# Fitting a helical minibinder to YdfH

How should a binder cover nonpolar side chains that lie among charged ones? Burying hydrocarbon is usually favorable, but stripping water from a charge carries a cost that a new partner must repay. This site on the putative HTH-type transcriptional regulator YdfH, from Alphaproteobacteria, poses that problem, with leucine, proline and phenylalanine exposed near acids and arginines.

Target sequence: MAEKQTRVGDAYARLKEDIRSNLMPPGFQAPEPEIAERLGMSRTPVREALIRLEAEGLVELIPRRGARVLPIKAEDMQEIYQILTALEPDAAAGLAARRPSAEELAPLRRATDEMAAALEVGDLDLWAAADDRFHITLLELHGNRRMYAFVSSLFDQAHRARIVTLRLRELPVRSTQEHREILDRLAAGDVEGTRSVFRQHRERAARELLKLLENYRLPQL

Starting minibinder, 66 residues: DRVRLAALKLIIASDNYERVYRRFRRAKDARSKRFYRWKLRFVKREFKKELKNLIFQIKQYIKSKR

A model of the two together, with the target as the first chain:
């Protein structure tokens, strides 16, 4: 029982990371036995992991054909960003209201520094990872466990879209500066300023993503 | 236009190929290397497909200009 649950969790985490990072891009398909062989696991934990991934909308299980990695539709991204824009600014404002210490904010500062360093060398995958860490860490510090669980599942899909689309637009200099501004407002305990800057950050990101998908007629990622 | 869309799809396919290839090259154990080689088959096939599509769209564009 415990060993089986550990194996299911391991299979799930490894496959999810490959999908999130676009190492298994949309359309990738393989039979369950082949996936199990490649992971070095038996079929049972792999099947259970794939069922979880299907429930999250990341793969489709096809009888006798196996699992296929699903794309993210443009309308799904629009809905995801609407939710993020509604929830994250208020989470950030709530964190600011607690007047977090410099020590509590240190992980956010490190993520922001990593974004800046990634820009200096032009490594957009490192930038995306640091961006993801910033947003996840902010939710952790906010402390609402239900919001963390719900919103972090949306970050997985947003992350994949970000990895793909960063190649198709200008370097994220403005986004990096916006993260610094959010952090400065958090450090100052500026509740309404934090909310406002975070909302503007998410609204700008949503507009740019959706315009890019429309301009290039990319119905899905 | 159709040529721009095909070029964009090729760029995405190329990035996917390069991303998997980097992991393959850096993998140190045999199982990891086989795992990435397995994924390489798919991304390489997709890259070739999108390259053929771009060439086709360029030829169609040139025909339409005559």
């Amino acid at each position: 029982m415990a060993e089986k649950q550990t194996r299911v969790g391991d299979a799930y985490a490894r496959l999810k990371e490959d999908i999130r990072s676009n190492l298994m891009p949309p359309g990738f398909q393989a039979p369950e036995p082949e996936i199990a062989e490649r992971l070095g696991m038996s079929r049972t934990p792999v099947r259970e992991a794939l069922i979880r991934l299907e429930a999250e909308g990341l793969v489709e299980l096809i009888p006798r054909r196996g699992a296929r990695v699903l794309p993210i539709k443009a309308e799904d991204m629009q809905e995801i960003y609407q939710i993020l824009t509604a929830l994250e600014p208020d989470a950030a404002a709530g964190l600011a209201a607690r007047r977090p210490s410099a020590e509590e904010l240190a992980p956010l500062r490190r993520a922001t520094d990593e974004m800046a360093a990634a820009l200096e060398v032009g490594d957009l995958d490192l930038w995306a990872a640091a961006d993801d860490r910033f947003h996840i860490t902010l939710l952790e510090l906010h402390g609402n466990r239900r919001m963390y669980a719900f919103v972090s599942s949306l970050f997985d899909q947003a992350h994949r879209a970000r990895i793909v689309t960063l190649r198709l637009r200008e370097l994220p200099v403005r986004s990096t500066q916006e993260h610094r501004e959010i952090l400065d407002r958090l450090a100052a305990g500026d509740v309404e300023g934090t909310r406002s800057v975070f909302r503007q950050h998410r609204e700008r990101a949503a507009r740019e993503l959706l315009k890019l998908l429309e301009n290039y007629r990319l119905p899905q990622l | 236009d159709r040529v721009r869309l095909a070029a964009l799809k090729l760029i995405i396919a190329s990035d996917n190929y390069e991303r998997v290839y980097r992991r393959f090259r850096r993998a140190k154990d045999a199982r990891s290397k086989r795992f990435y080689r397995w994924k390489l088959r798919f991304v390489k096939r997709e890259f070739k497909k999108e390259l053929k599509n771009l060439i086709f769209q360029i030829k169609q564009y040139i025909k339409s200009k005559r």

The binder met the target with its first two helices. Each mutant was made from the current lead, the best design up to that point, and compared with it. All structures and binding outcomes described here were computed, and none was measured.

## 1. Phe35 to Tyr

Mutating Phe35 to Tyr in binder helix 2 raised computed binding. Phenylalanine had rested against target Asp18, Met24, Arg38 and Leu39. Tyrosine gave up Met24, kept the others and formed a hydrogen bond with Asp18. Its hydroxyl probably suited a position where the ring ended beside a carboxylate. This mutant became the current lead.

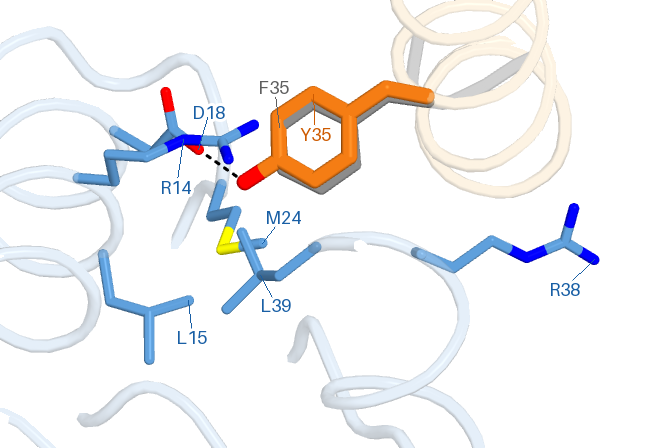
Phe35 to Tyr near target Asp18, Met24, Arg38 and Leu39, with the old side chain gray, the new one orange and target residues blue. The close-ups each come from a single predicted structure, whose polar contacts are dashed; the discussion ignores those that don't recur across predictions.

## 2. Phe42 to Ala

With Phe42 mutated to Ala in helix 2, the design ranked far worse. The ring had covered target Pro25, Gly27 and Phe28, and without it no reliable bound arrangement emerged. A methyl group presumably could not fill the space over this largely nonpolar stretch, and Phe42 stayed.

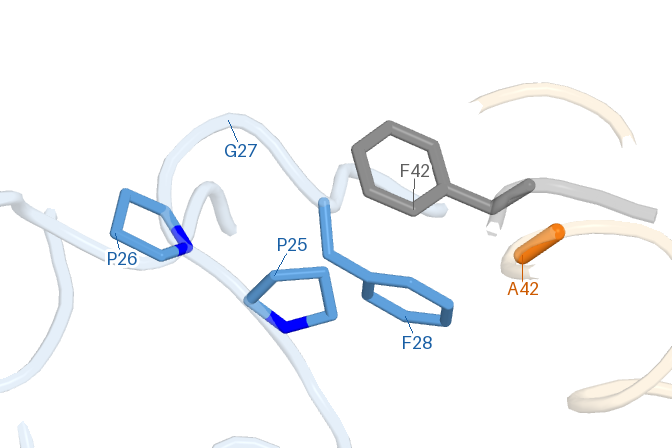
Phe42 to Ala, beside target Pro25, Gly27 and Phe28.

## 3. Leu8 to Ala

Changing Leu8 to Ala in helix 1 was expected to enhance affinity. In the current lead, leucine touched target Tyr216. Alanine preserved that contact, while binder Ile11 gained one with target Leu168. The smaller side chain may have let the helix settle more snugly. Ala8 was carried forward with Tyr35.

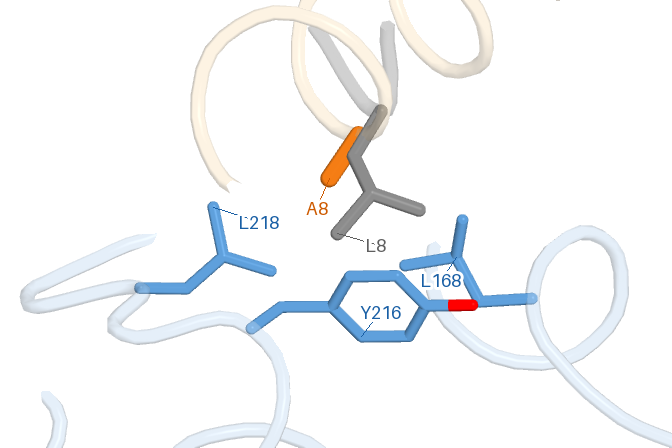
Leu8 to Ala, with target Leu168, Tyr216 and Leu218.

## 4. Glu18 to Arg

The Glu18 to Arg mutant, altered in helix 1, was inferior by the score. Glutamate had made no consistent contact with the target, whereas arginine brought a positive charge close to target Arg167. Binder Asn16 also lost its hydrogen bond to target Asn22, and binder Arg19 its packing against target Asn22 and Leu23. Repulsion may have unsettled these neighbors, and the mutation was dropped.

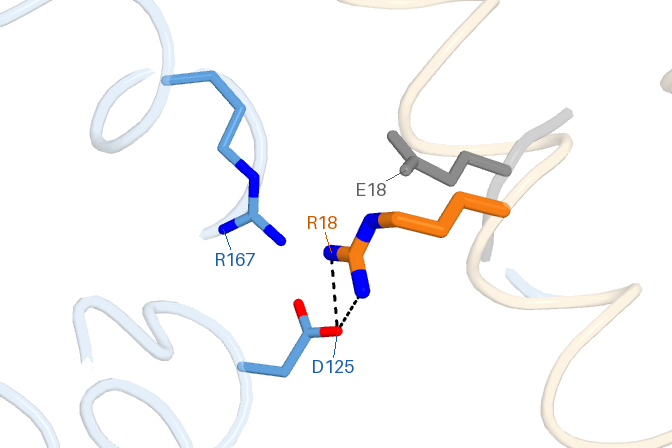
Glu18 to Arg, with target Asp125 and Arg167.

## 5. Arg19 to Lys

Mutating Arg19 to Lys in helix 1 sent computed binding sharply down. Arginine had formed a salt bridge with target Asp125, hydrogen-bonded to the backbone of target Ser21 and lain against the adjoining Asn22 and Leu23. Lysine kept only the salt bridge and, like arginine, sat near the positive target Arg167. Charge alone apparently could not replace the broad guanidinium group with its several hydrogen-bond donors.

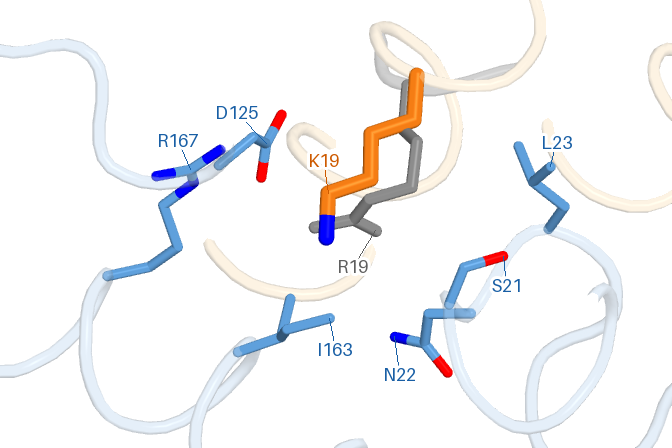
Arg19 to Lys, among target Ser21, Asn22, Leu23 and Asp125.

## 6. Arg19 to His

At the same position, Arg19 to His ranked worse than the current lead. Histidine retained the backbone hydrogen bond to target Ser21 and the contact with target Leu23, but lost those with Asn22 and Asp125. Its penalty was smaller than lysine's, suggesting that engaging this part of the target mattered more than the salt bridge, although removing a charge near target Arg167 may also have helped. Arg19 was retained.

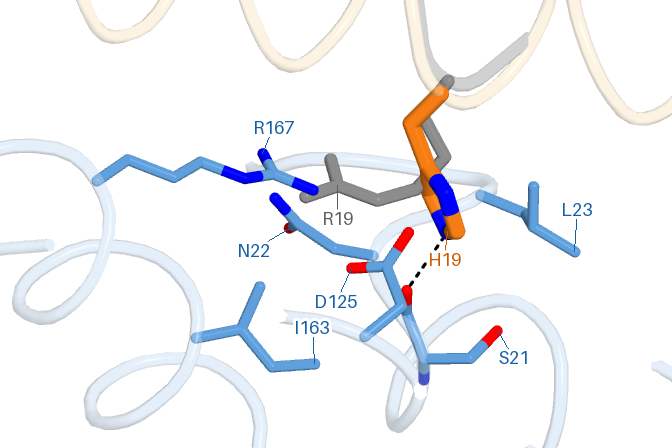
Arg19 to His, with target Ser21, Leu23, Asp125 and Arg167.

## 7. Arg22 to Lys

Changing Arg22 to Lys, one turn further along helix 1, left computed binding about level. Arginine's salt bridge to target Asp125 disappeared, and lysine found no lasting partner. The bridge probably contributed little overall, as is common for ion pairs that compete with water. The current lead did not change.

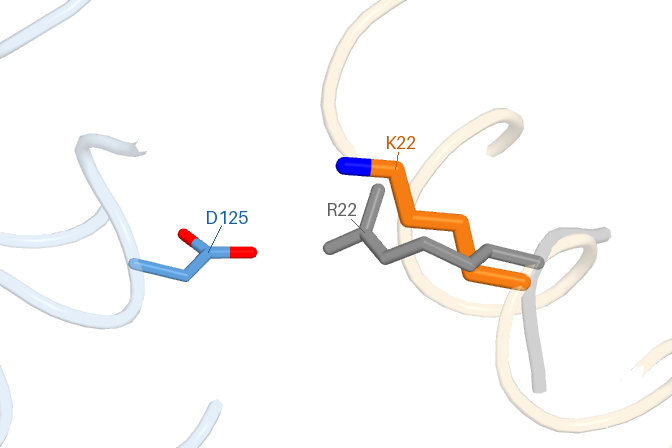
Arg22 to Lys, with target Asp125.

## 8. Trp38 to Glu

In helix 2, Trp38 to Glu was expected to reduce affinity greatly. Tryptophan had nestled among target Met24, Phe28, Ala30, Glu34, Ile35 and Arg38, and donated a hydrogen bond to Glu34. The mutant could not be placed on the target with confidence. Glutamate lacks both the broad ring and the donor, and would probably have put a negative charge beside that target acid. Trp38 stayed.

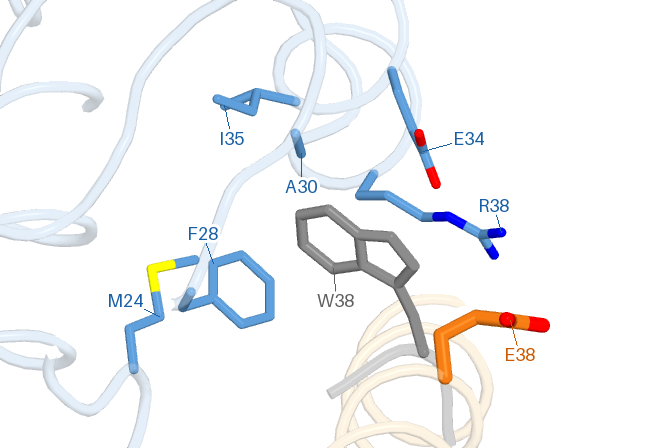
Trp38 to Glu, laid onto the earlier design's pose, with target Met24, Phe28, Glu34 and Arg38.

## 9. Ile11 to Gly

The helix 1 mutation Ile11 to Gly ranked far worse. Isoleucine had leaned on target Leu168, and the glycine mutant had no dependable binding geometry. Glycine both removes a hydrophobic side chain and tends to destabilize helices, so either effect could have been responsible. Ile11 was kept.

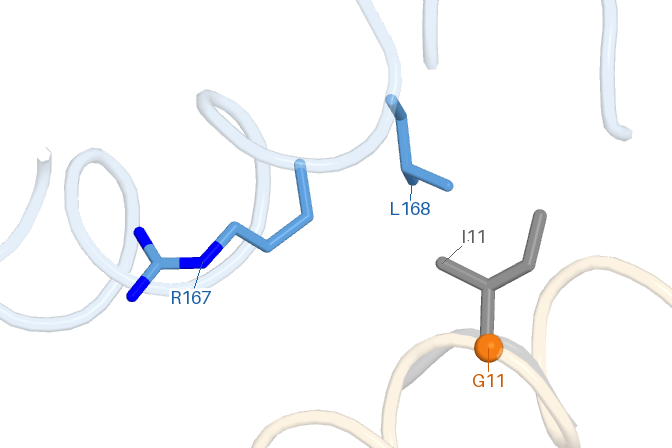
Ile11 to Gly, superimposed on the earlier design's pose, with target Arg167 and Leu168.

## 10. Val20 to Ser

When Val20 was mutated to Ser in helix 1, computed binding went down. Valine had sat against target Leu23, which serine only grazed, and neighboring binder Arg19 lost its contact with target Asn22. A small polar group was probably a poor cover for the leucine, and Val20 remained.

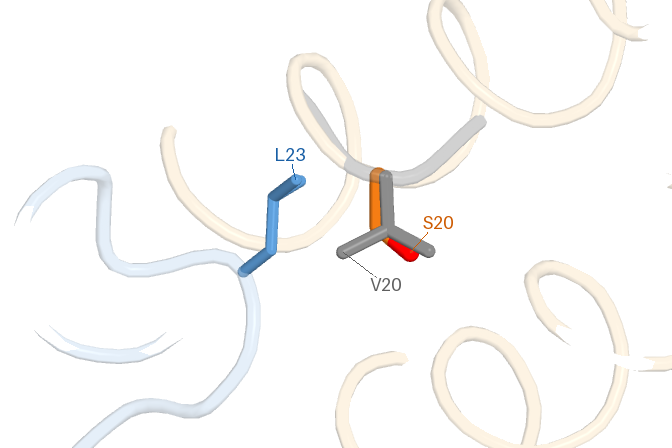
Val20 to Ser, beside target Leu23.

## 11. Phe42 to Ile

Back in helix 2, Phe42 to Ile was far inferior by the score. As with alanine, a defined fit over target Pro25, Gly27 and Phe28 gave way to an uncertain complex. Isoleucine is sizable and hydrophobic, so the two mutants together suggested a need for the reach and flat face of an aromatic ring. The current lead kept its phenylalanine.

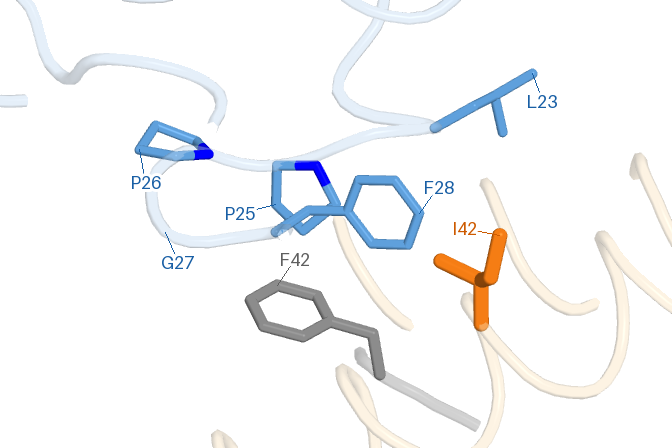
Phe42 to Ile, with target Leu23, Pro25, Gly27 and Phe28.

## 12. Ile12 to Asn

Mutating Ile12 to Asn in helix 1 lowered computed binding steeply. Isoleucine had joined a hydrophobic cluster of target Val164, Leu168 and Leu218, and the mutant yielded no trustworthy placement. An amide there would likely have shed water without finding hydrogen-bond partners among those side chains. The mutation was discarded.

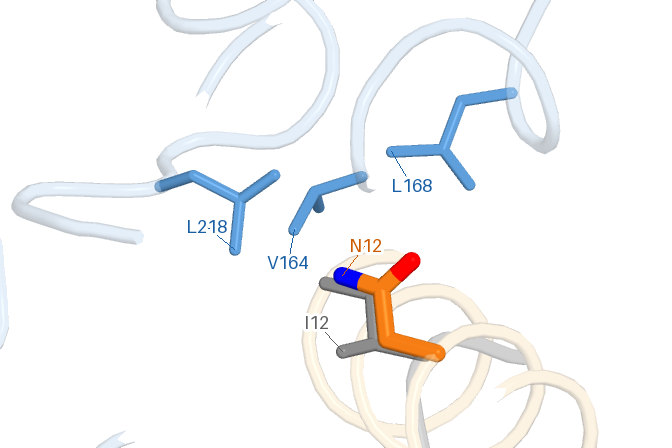
Ile12 to Asn, overlaid on the earlier design's pose, with target Val164, Leu168 and Leu218.

## 13. Asp15 to Ala

The helix 1 mutation Asp15 to Ala ranked far better. Aspartate had both touched target Arg167 and formed a salt bridge with it, while alanine kept just the packing. Binder Ala8 gained contact with target Leu168, and binder Ile11 with target Arg167, although binder Arg22 lost its bridge to target Asp125.

The carboxylate may have cost more to dehydrate than its ion pair returned. Alanine also favors helices, and its small size may have allowed closer packing nearby. Ala15 joined Ala8 and Tyr35 in the current lead.

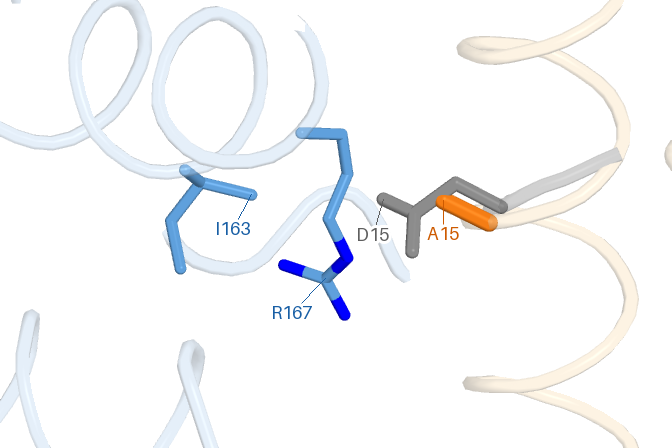
Asp15 to Ala, with target Ile163 and Arg167.

## 14. Arg2 to Glu

Near the start of helix 1, Arg2 to Glu ranked about the same. Arginine had no persistent target contact, and glutamate merely brushed target Arg217, probably too loosely for the opposite charges to matter. Binder Arg31 lost a hydrogen bond to the backbone of target Glu37, a change the local contacts did not explain. The mutation was not adopted.

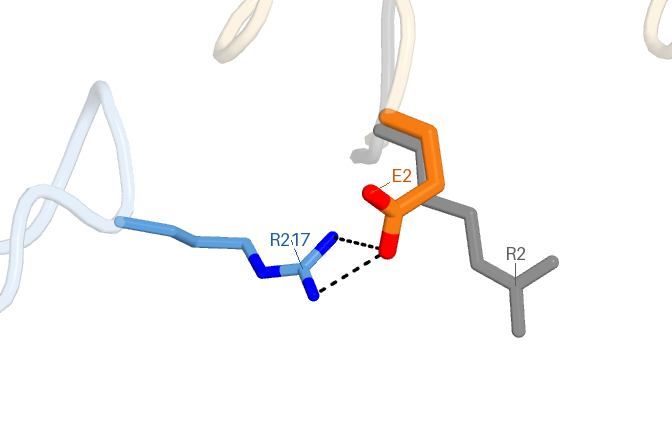
Arg2 to Glu, with target Arg217.

## 15. Tyr35 to His

Changing Tyr35 to His in helix 2 made little difference to expected affinity. Histidine gave up tyrosine's contacts with target Asp18 and Leu39, but stayed against target Arg38 and hydrogen-bonded to its backbone. Binder Trp38 also lost touch with target Ala30. The new bond may have offset these losses, and Tyr35 was retained.

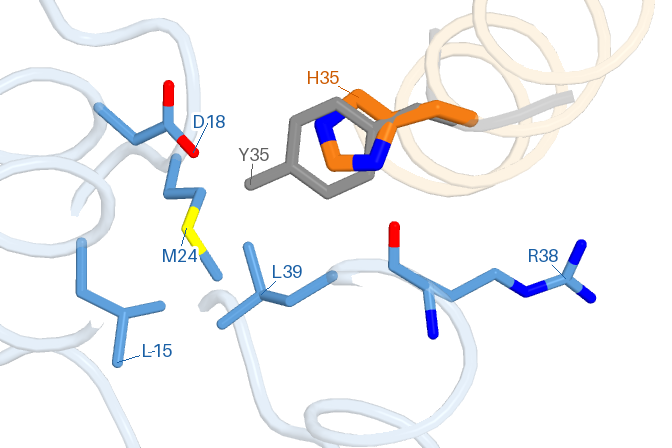
Tyr35 to His, among target Asp18, Arg38 and Leu39.

## The final design and what the predictions favor

Mutant 13 was the best overall, combining Leu8 to Ala, Asp15 to Ala and Phe35 to Tyr. It ranked far better than the starting design, and its interface was predicted with confidence.

Final sequence: DRVRLAAAKLIIASANYERVYRRFRRAKDARSKRYYRWKLRFVKREFKKELKNLIFQIKQYIKSKR

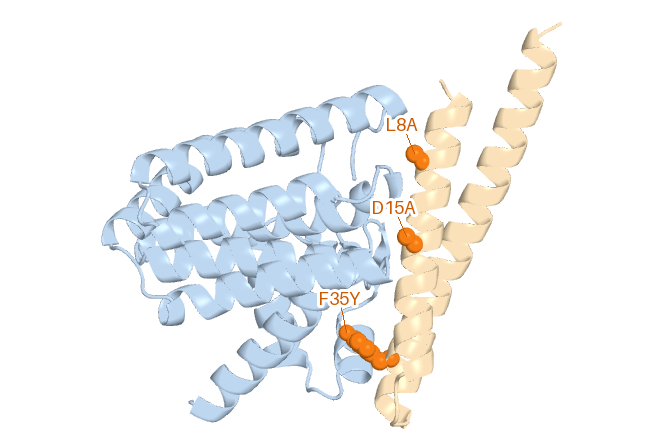
The final complex, with the target pale blue, the binder pale orange and side chains that differ from the start as orange spheres.

On binder helix 2, the predictions favor aromatic rings: Trp38 among the target residues around Met24 and Glu34, and Phe42 over target Pro25, Gly27 and Phe28. At position 35 they favor a ring that can hydrogen-bond, with tyrosine and histidine about equal.

On helix 1, they favor hydrophobic Ile11 and Ile12 against the patch around target Leu168, Val20 against target Leu23, and small alanines at positions 8 and 15. Arginine is preferred at position 19, where it combines packing, a backbone hydrogen bond and a salt bridge. Positions 2 and 22 tolerated the substitutions tried.

The predictions argue against shrinking the hydrophobic anchors or swapping them for small polar residues, and against adding positive charge at position 18, near target Arg167. They give little reason to preserve a salt bridge for its own sake, since the largest computed gain came with salt bridges lost and packing gained.